Substitutions in a nanobody against a DUF3486 family protein

The target is a DUF3486 family protein from unclassified Oscillospiraceae, possibly a single domain of it.

Target sequence: MPLKNGAKHGGRERERRRCMLTEADRSVLNEVYRSSKAGVDAVHAVIAKVYDDDLALDLNRLAYEYSKIEERASSRLYENGFRPKGDGLMEQAVQWGNLQLNTLTNISTEHIARLMIQDSAGKMLAMKQMMRDQTACGKMSMELAEELTGFEKKAIRRLKAYVEE

Starting nanobody, numbered sequentially along the chain: QVQLVESGGGLVQAGGSLRLSCAASGRTSSVGATGWFRQAPGKERESVAAIRTKGDRPHYADSVKGRFTISRDNSKNTVYLQMNSLKPEDTAVYYCAAGFAPISTRPEFYFYWGQGTQVTVSS

This is the structural model for those sequences.
């Protein structure tokens, strides 16, 4: 059965939509999945080193919100017959390793917050580039991508509370 | 997206034992920590025990150390609380809670909660 939320056709009346993902939809949804999963992984990579209870709670809440977005993207892909593809094992190891190296000698609240801000900013920029490149992306896929980028902006504002200029 | 169901509560005499179970279903791969909380009538909810999904270094409240054991069966997505040498003071509704990480005594760190199971210890 074709998937719901697929392409639309014009005419004197709307044809019955089949829920099919275009290549643009798949690219956008998979980037949402990859980015949000990387967000959860980033929190997990640093959370054991966080001693400030407020930052720990904020990071834990960020991981929770990332996980909800991840599930919505992956569910949409699965419903349409596609398997979400995350970062490869080498990429995950690099992310983990970079966070461990950057927190070997400095686990201050401000430093960890700066690392997480950098992580969020990089993911947000990558997501925005994907959105610009995939202009044929459907409304629901685009809305989820916009939700993720909006969330990243909120996360950065939240984390800046721990950072001196 | 995670549902938790407690079981194993009931009435038991002082000195007795009960084993509580917390079965998780749904998107459980994101769960990193599971804890047990309890609330007696007229008292605030308190942490009892917690365990990471990886199973290292469980945490216990001082009042239950040596009597309660938290454990995890990875094949069943189930966390257990073995309660031995029960006292009337252990009477409470026991709640299973799940979150990502870290283990915490603060309820705000747990995003999924069961409905609770009553444990009553009579003298």
């Amino acid at each position: 059965m074709p998937l719901k939320n697929g392409a639309k056709h014009g005419g004197r009346e709307r044809e019955r939509r089949r829920c099919m993902l275009t290549e643009a939809d798949r690219s956008v949804l998979n980037e949402v999945y990859r980015s949000s999963k990387a967000g959860v992984d980033a929190v997990h990579a640093v959370i054991a080193k966080v001693y400030d209870d407020d930052l720990a709670l904020d990071l834990n809440r960020l991981a929770y919100e990332y996980s909800k977005i991840e599930e919505r993207a992956s569910s949409r892909l699965y419903e349409n017959g596609f398997r979400p593809k995350g970062d490869g094992l080498m990429e995950q190891a690099v992310q983990w390793g970079n966070l461990q190296l950057n927190t070997l000698t400095n686990i201050s609240t401000e430093h960890i917050a700066r690392l997480m801000i950098q992580d969020s900013a990089g993911k947000m920029l990558a997501m925005k580039q994907m959105m610009r490149d995939q202009t044929a992306c459907g409304k629901m896929s685009m809305e989820l991508a916009e939700e993720l980028t909006g969330f990243e902006k909120k996360a950065i504002r939240r984390l800046k509370a721990y950072v001196e200029e | 997206q995670v549902q938790l169901v407690e079981s194993g509560g009931g009435l038991v005499q002082a000195g007795g034992s009960l084993r509580l179970s917390c079965a998780a279903s749904g998107r459980t791969s994101s769960v990193g920590a599971t804890g047990w909380f309890r609330q007696a009538p007229g008292k605030e909810r308190e942490s009892v025990a917690a365990i990471r999904t990886k199973g290292d270094r469980p945490h216990y409240a001082d009042s239950v150390k040596g009597r309660f054991t938290i454990s995890r069966d990875n094949s069943k997505n189930t966390v257990y609380l073995q309660m031995n040498s029960l006292k009337p003071e252990d009477t409470a509704v026991y709640y299973c809670a799940a979150g990502f990480a870290p283990i915490s005594t603060r309820p705000e760190f747990y995003f999924y909660w069961g409905q609770g199971t009553q444990v009553t210890v009579s003298s």

The structures and binding effects described here are model predictions, and experiments could tell a different story.

Design 1. The starting nanobody is the first baseline, meaning the best design so far. Its F111, in the CDR3 loop, rests against target N60, R61 and Y64. What does F111E do? Prediction: The substitution is expected to impair binding, and the baseline stands. The variant has no reliable modelled pose, so its contacts are unknown. Glutamate could in principle pair with target R61, but that possibility does not seem to make up for losing an aromatic ring beside Y64.

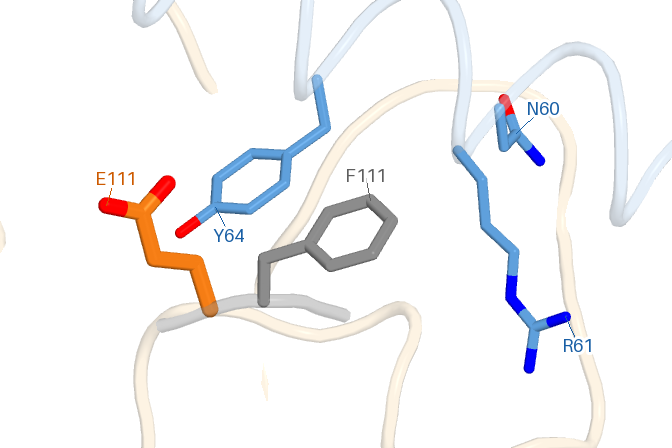
F111E is shown with target N60, R61 and Y64, with the old side chain in gray, the new one in orange and target residues in blue. Here and below, any dashes link polar atoms that lie close in one sampled model; a bond that most other predictions lack is treated as absent in the text.

Design 2. In the binder's CDR3, F100 lies against target A63, Y64 and S67, while E108 touches target L57. How does F100H+E108I fare? Prediction: Together the substitutions are predicted to impair binding, and neither is kept. The variant cannot be placed on the target with confidence. Histidine is smaller and more polar than phenylalanine and may cover the patch around A63 less well, but E108I could also be responsible.

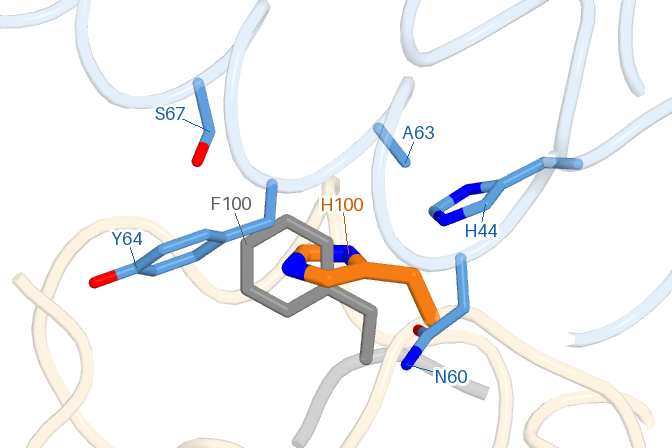
F100H is shown with target H44, N60, A63, Y64 and S67.

Design 3. Binder S30, in CDR1, makes no lasting contact with the target. What follows from S30D? Prediction: Modelled binding improves, and D30 joins the baseline. The aspartate forms a hydrogen bond with target S67, although it also sits near the like charge of target E70. A carboxylate is a good partner for a serine hydroxyl, and that gain appears to outweigh any repulsion.

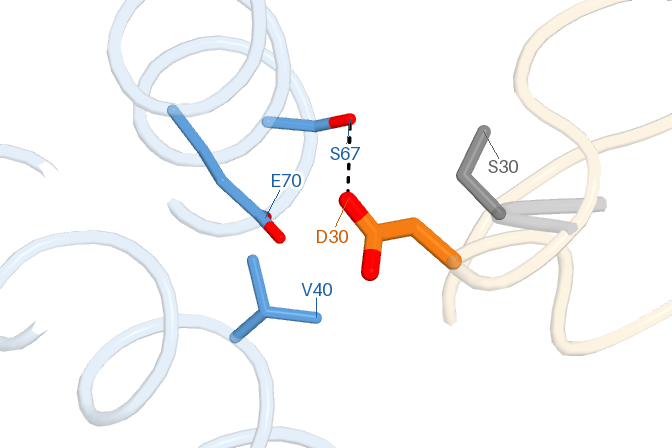
S30D is shown with target V40, S67 and E70.

Design 4. The baseline still has F111 in CDR3, against target N60, R61 and Y64. What is the effect of F111N? Prediction: This change is predicted to impair binding sharply, so F111 stays. No dependable pose emerges. In this baseline, a small amide apparently cannot replace the broad surface of the ring.

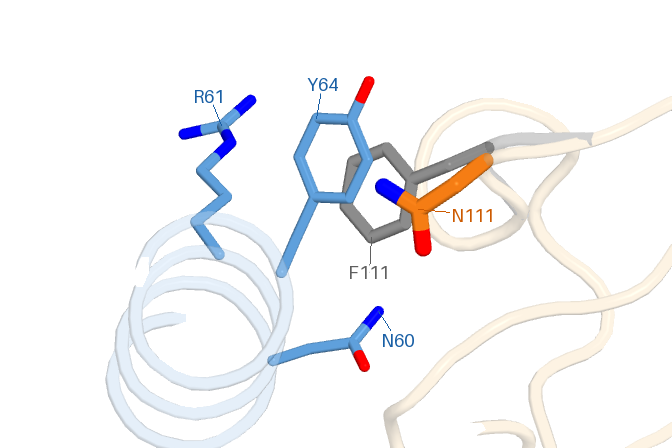
F111N is shown with target N60, R61 and Y64, with the variant laid onto the earlier design's pose.

Design 5. Binder P102, in CDR3, sits against target I47. What happens with P102K? Prediction: The lysine is expected to improve binding and is carried forward. K102 lies against target A56 instead, and binder R106 gains a salt bridge with target D54. Extra positive charge plausibly suits a region that holds the acidic D53 and D54, and removing the rigid proline may also let the loop settle differently.

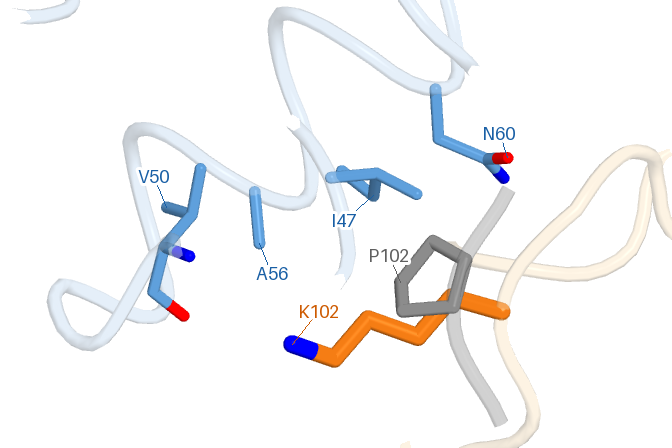
P102K is shown with target I47, V50, A56 and N60.

Design 6. In CDR3, binder E108 touches target L57. Its neighbour F109 covers target A56, L57 and N60 and makes a backbone hydrogen bond with N60. How does E108Y+F109L compare with the baseline? Prediction: The pair is predicted to impair binding severely and is discarded. The pose is too uncertain to read contacts from. Leucine keeps the hydrophobic character of F109 but may fill its space poorly, or the bulky tyrosine may disturb the loop; this design cannot tell the two apart.

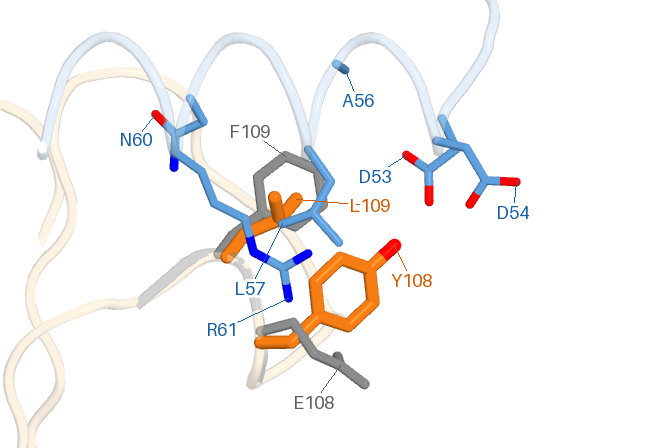
E108Y+F109L is shown with target D53, D54, A56, L57, N60 and R61, with the variant laid onto the earlier design's pose.

Design 7. Binder G32, in CDR1, has no stable target contact, and F111 in CDR3 rests against target N60, R61 and Y64. What does G32L+F111N do? Prediction: Binding is predicted to improve, and both substitutions enter the baseline. L32 leans on target H44, while N111 hydrogen bonds to target N60 and stays against Y64. Elsewhere, binder R27 settles against target E70, D30 reaches target V40, and F100 gains a backbone hydrogen bond with target N60. Binder F109 loses its hold on N60, and R106 its salt bridge with D54. F111N fared badly in design 4, so its effect seems to depend on context. Leucine may supply an anchor that lets the loops shift and the amide find a partner, but K102 has also arrived since then, and G32L is not tested alone.

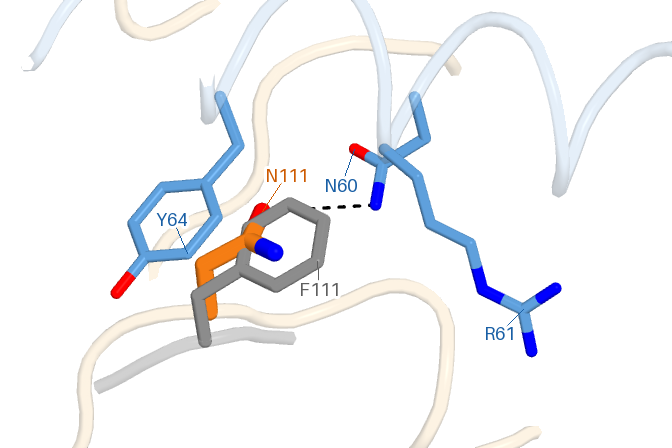
F111N is shown with target N60, R61 and Y64.

Design 8. In CDR3, binder R106 forms a salt bridge with target D53, and F109 lies over target A56 and L57. What comes of R106A+F109L? Prediction: The model points to greatly impaired binding, and the baseline is unchanged. There is no trustworthy pose for the variant. Alanine cannot form the salt bridge, and leucine offers less surface than phenylalanine. F109L is shared with design 6, which makes it a suspect, though both designs carry another substitution that could account for the loss.

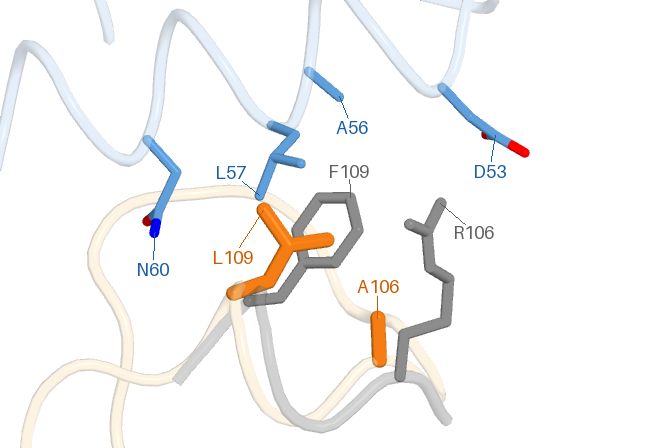
R106A+F109L is shown with target D53, A56, L57 and N60.

Design 9. Binder F100 touches target A63, Y64 and S67 and has a backbone hydrogen bond with N60. Binder Y112, also in CDR3, rests on target Y64. What is the result of F100Y+Y112A? Prediction: The combination is expected to improve binding and becomes the baseline. Y100 keeps the contacts of the phenylalanine and adds a backbone hydrogen bond with target H44, while A112 has no lasting target contact. Tyrosine preserves the aromatic ring, and a smaller residue at 112 may let the loop seat better. This design alone does not show which matters more.

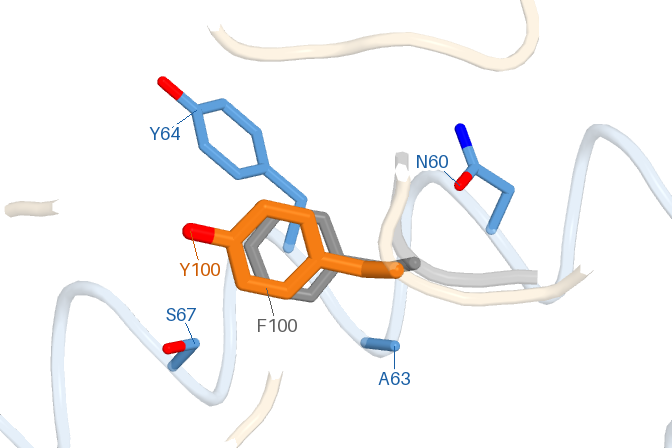
F100Y is shown with target N60, A63, Y64 and S67.

Design 10. Neither P107 nor A112, both in the binder's CDR3, is in steady contact with the target. How does P107E+A112Y fare? Prediction: These substitutions are predicted to impair binding, and both are dropped. E107 finds no target partner, and Y112 returns to target Y64. Binder Y100 gains a hydrogen bond with target S67 but loses its backbone bond with H44, while D30 gives up S67 and lies against H44. The rearrangement may cost more than the restored ring provides, although a contribution from P107E cannot be excluded here.

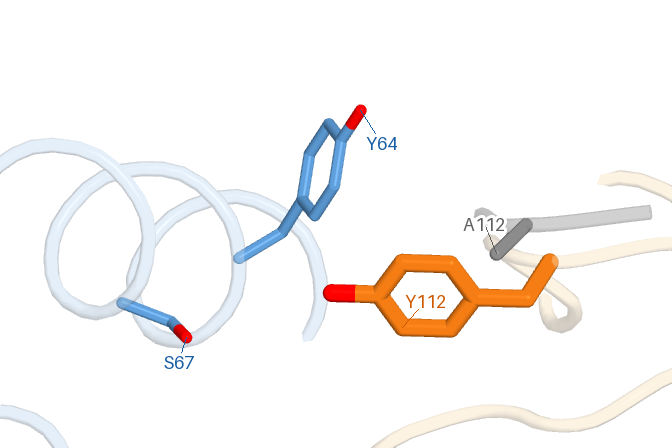
A112Y is shown with target Y64 and S67.

Design 11. Binder A112 in CDR3 makes no stable contact in the baseline. What does A112Y do on its own? Prediction: Modelled binding is impaired, so A112 remains. Y112 again meets target Y64, and binder Y100 again gains a hydrogen bond with target S67 while losing the backbone bond with H44. Binder D30 no longer nestles against S67. The tyrosine seems to win its own contact at the expense of better ones elsewhere, which suggests that Y112A contributed to the gain in design 9.

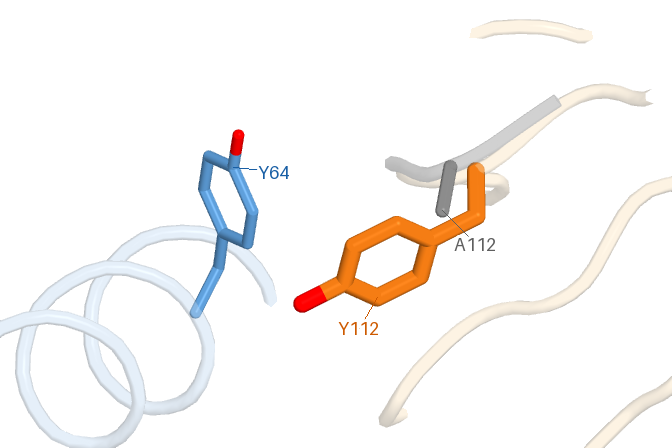
A112Y is shown with target Y64.

Design 12. Binder D30 in CDR1 touches target V40 and S67, hydrogen bonds to S67, makes a backbone hydrogen bond with H44 and sits near E70. Binder Y100 in CDR3 lies against target A63, Y64 and S67, with backbone hydrogen bonds to H44 and N60. What happens with D30S+Y100F? Prediction: Restoring these starting residues is expected to impair binding heavily, and the baseline holds. S30 retains only the backbone bond with H44. F100 keeps its backbone bonds and its contact with A63 and Y64, but neither residue now reaches S67. Losing that hold is a likely cause, in line with design 3, though the share of each substitution is unknown.

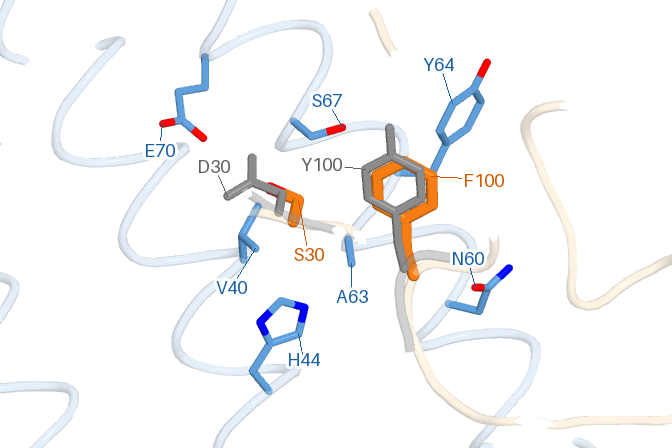
D30S+Y100F is shown with target V40, H44, N60, A63, Y64, S67 and E70.

Design 13. Binder P58, in CDR2, has no lasting contact with the target. What is the effect of P58T? Prediction: Computed binding is about the same, and the baseline keeps P58. Threonine does not engage the target either, probably because this position lies outside the interface.

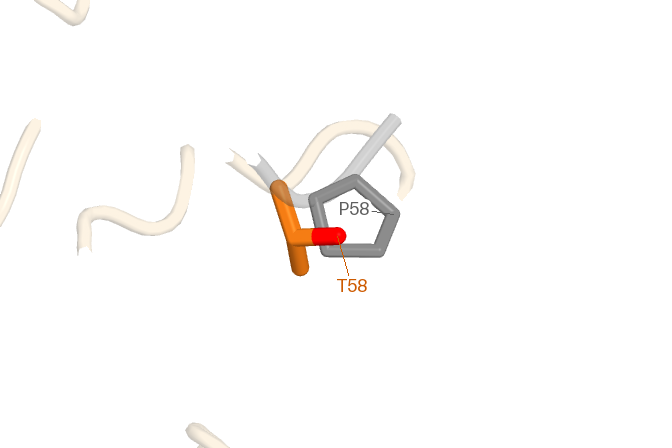
P58T is shown, with no target residue close enough to be drawn.

Design 14. Binder T105, in CDR3, makes no steady contact with the target. What follows from T105S? Prediction: The substitution is expected to leave binding essentially unchanged and is not adopted. Serine also stays clear of the target. It keeps the hydroxyl and drops only a methyl group, which seems to matter little here.

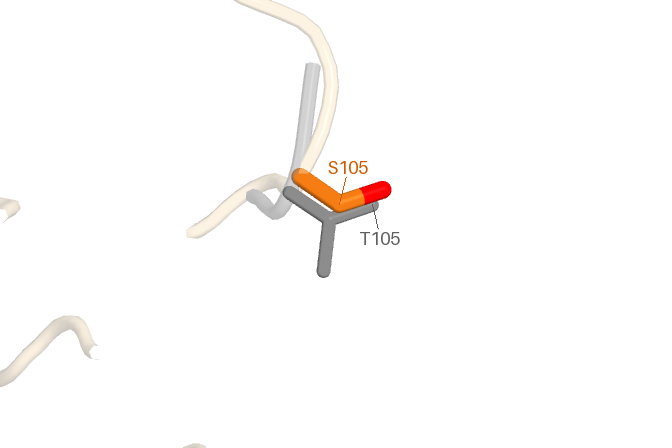
T105S is shown, with no target residue close enough to be drawn.

Design 15. Binder P107, in CDR3, has no stable target partner. What does P107E do on its own? Prediction: Little changes in modelled binding, and P107 stays. E107 forms no lasting contact, and the loop appears to tolerate losing this proline. Together with design 11, this points to A112Y as the source of the loss in design 10.

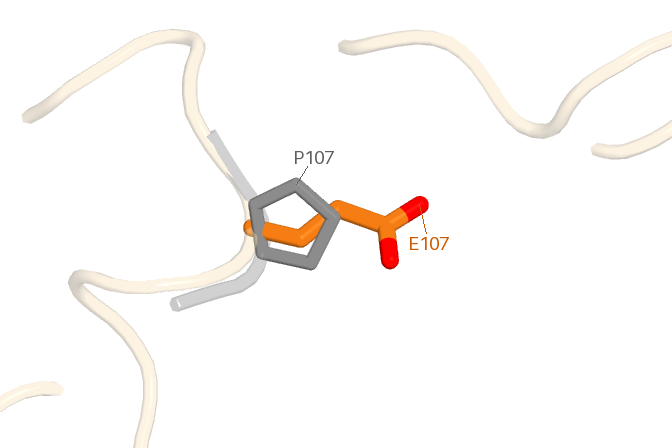
P107E is shown, with no target residue close enough to be drawn.

The best design overall is design 9, which carries S30D+G32L+F100Y+P102K+F111N+Y112A. It is predicted to bind far better than the starting nanobody, and its interface is modelled with confidence.

Final sequence: QVQLVESGGGLVQAGGSLRLSCAASGRTSDVLATGWFRQAPGKERESVAAIRTKGDRPHYADSVKGRFTISRDNSKNTVYLQMNSLKPEDTAVYYCAAGYAKISTRPEFYNAWGQGTQVTVSS

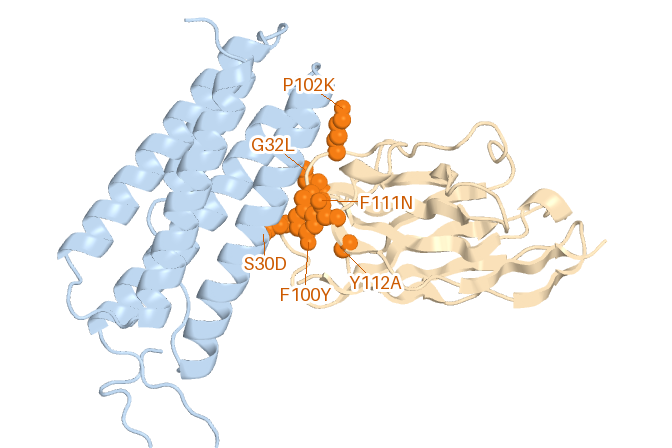
The final complex is shown with the target in pale blue, the binder in pale orange and the side chains that differ from the start as orange spheres.

Against this helical surface, the predictions favor an aromatic residue at binder position 100, with tyrosine covering target A63, Y64 and S67 and making backbone hydrogen bonds with H44 and N60. Binder A101 touches target I47 and adds a backbone bond with N60. At one end of the site, they favor positive side chains, binder K102 and R106, paired with target D53, and the ring of F109 over target A56 and L57. Toward the other end, binder R27 pairs with target E70, framework Q1 meets target S67, K68 and E71, and D30 offers target S67 a hydrogen bond acceptor.

The predictions also favor hydrophobic L32 against target H44 together with polar N111 at target N60 and Y64, and a small side chain at binder position 112. They argue against tyrosine at 112 in this setting, against replacing F111 with glutamate or asparagine in the early baselines, and against undoing D30 and Y100 together. Histidine at 100, leucine at 109, alanine at 106 and isoleucine or tyrosine at 108 call for caution, though each was tried only in a pair. The substitutions tried alone at binder positions 58, 105 and 107 make little predicted difference.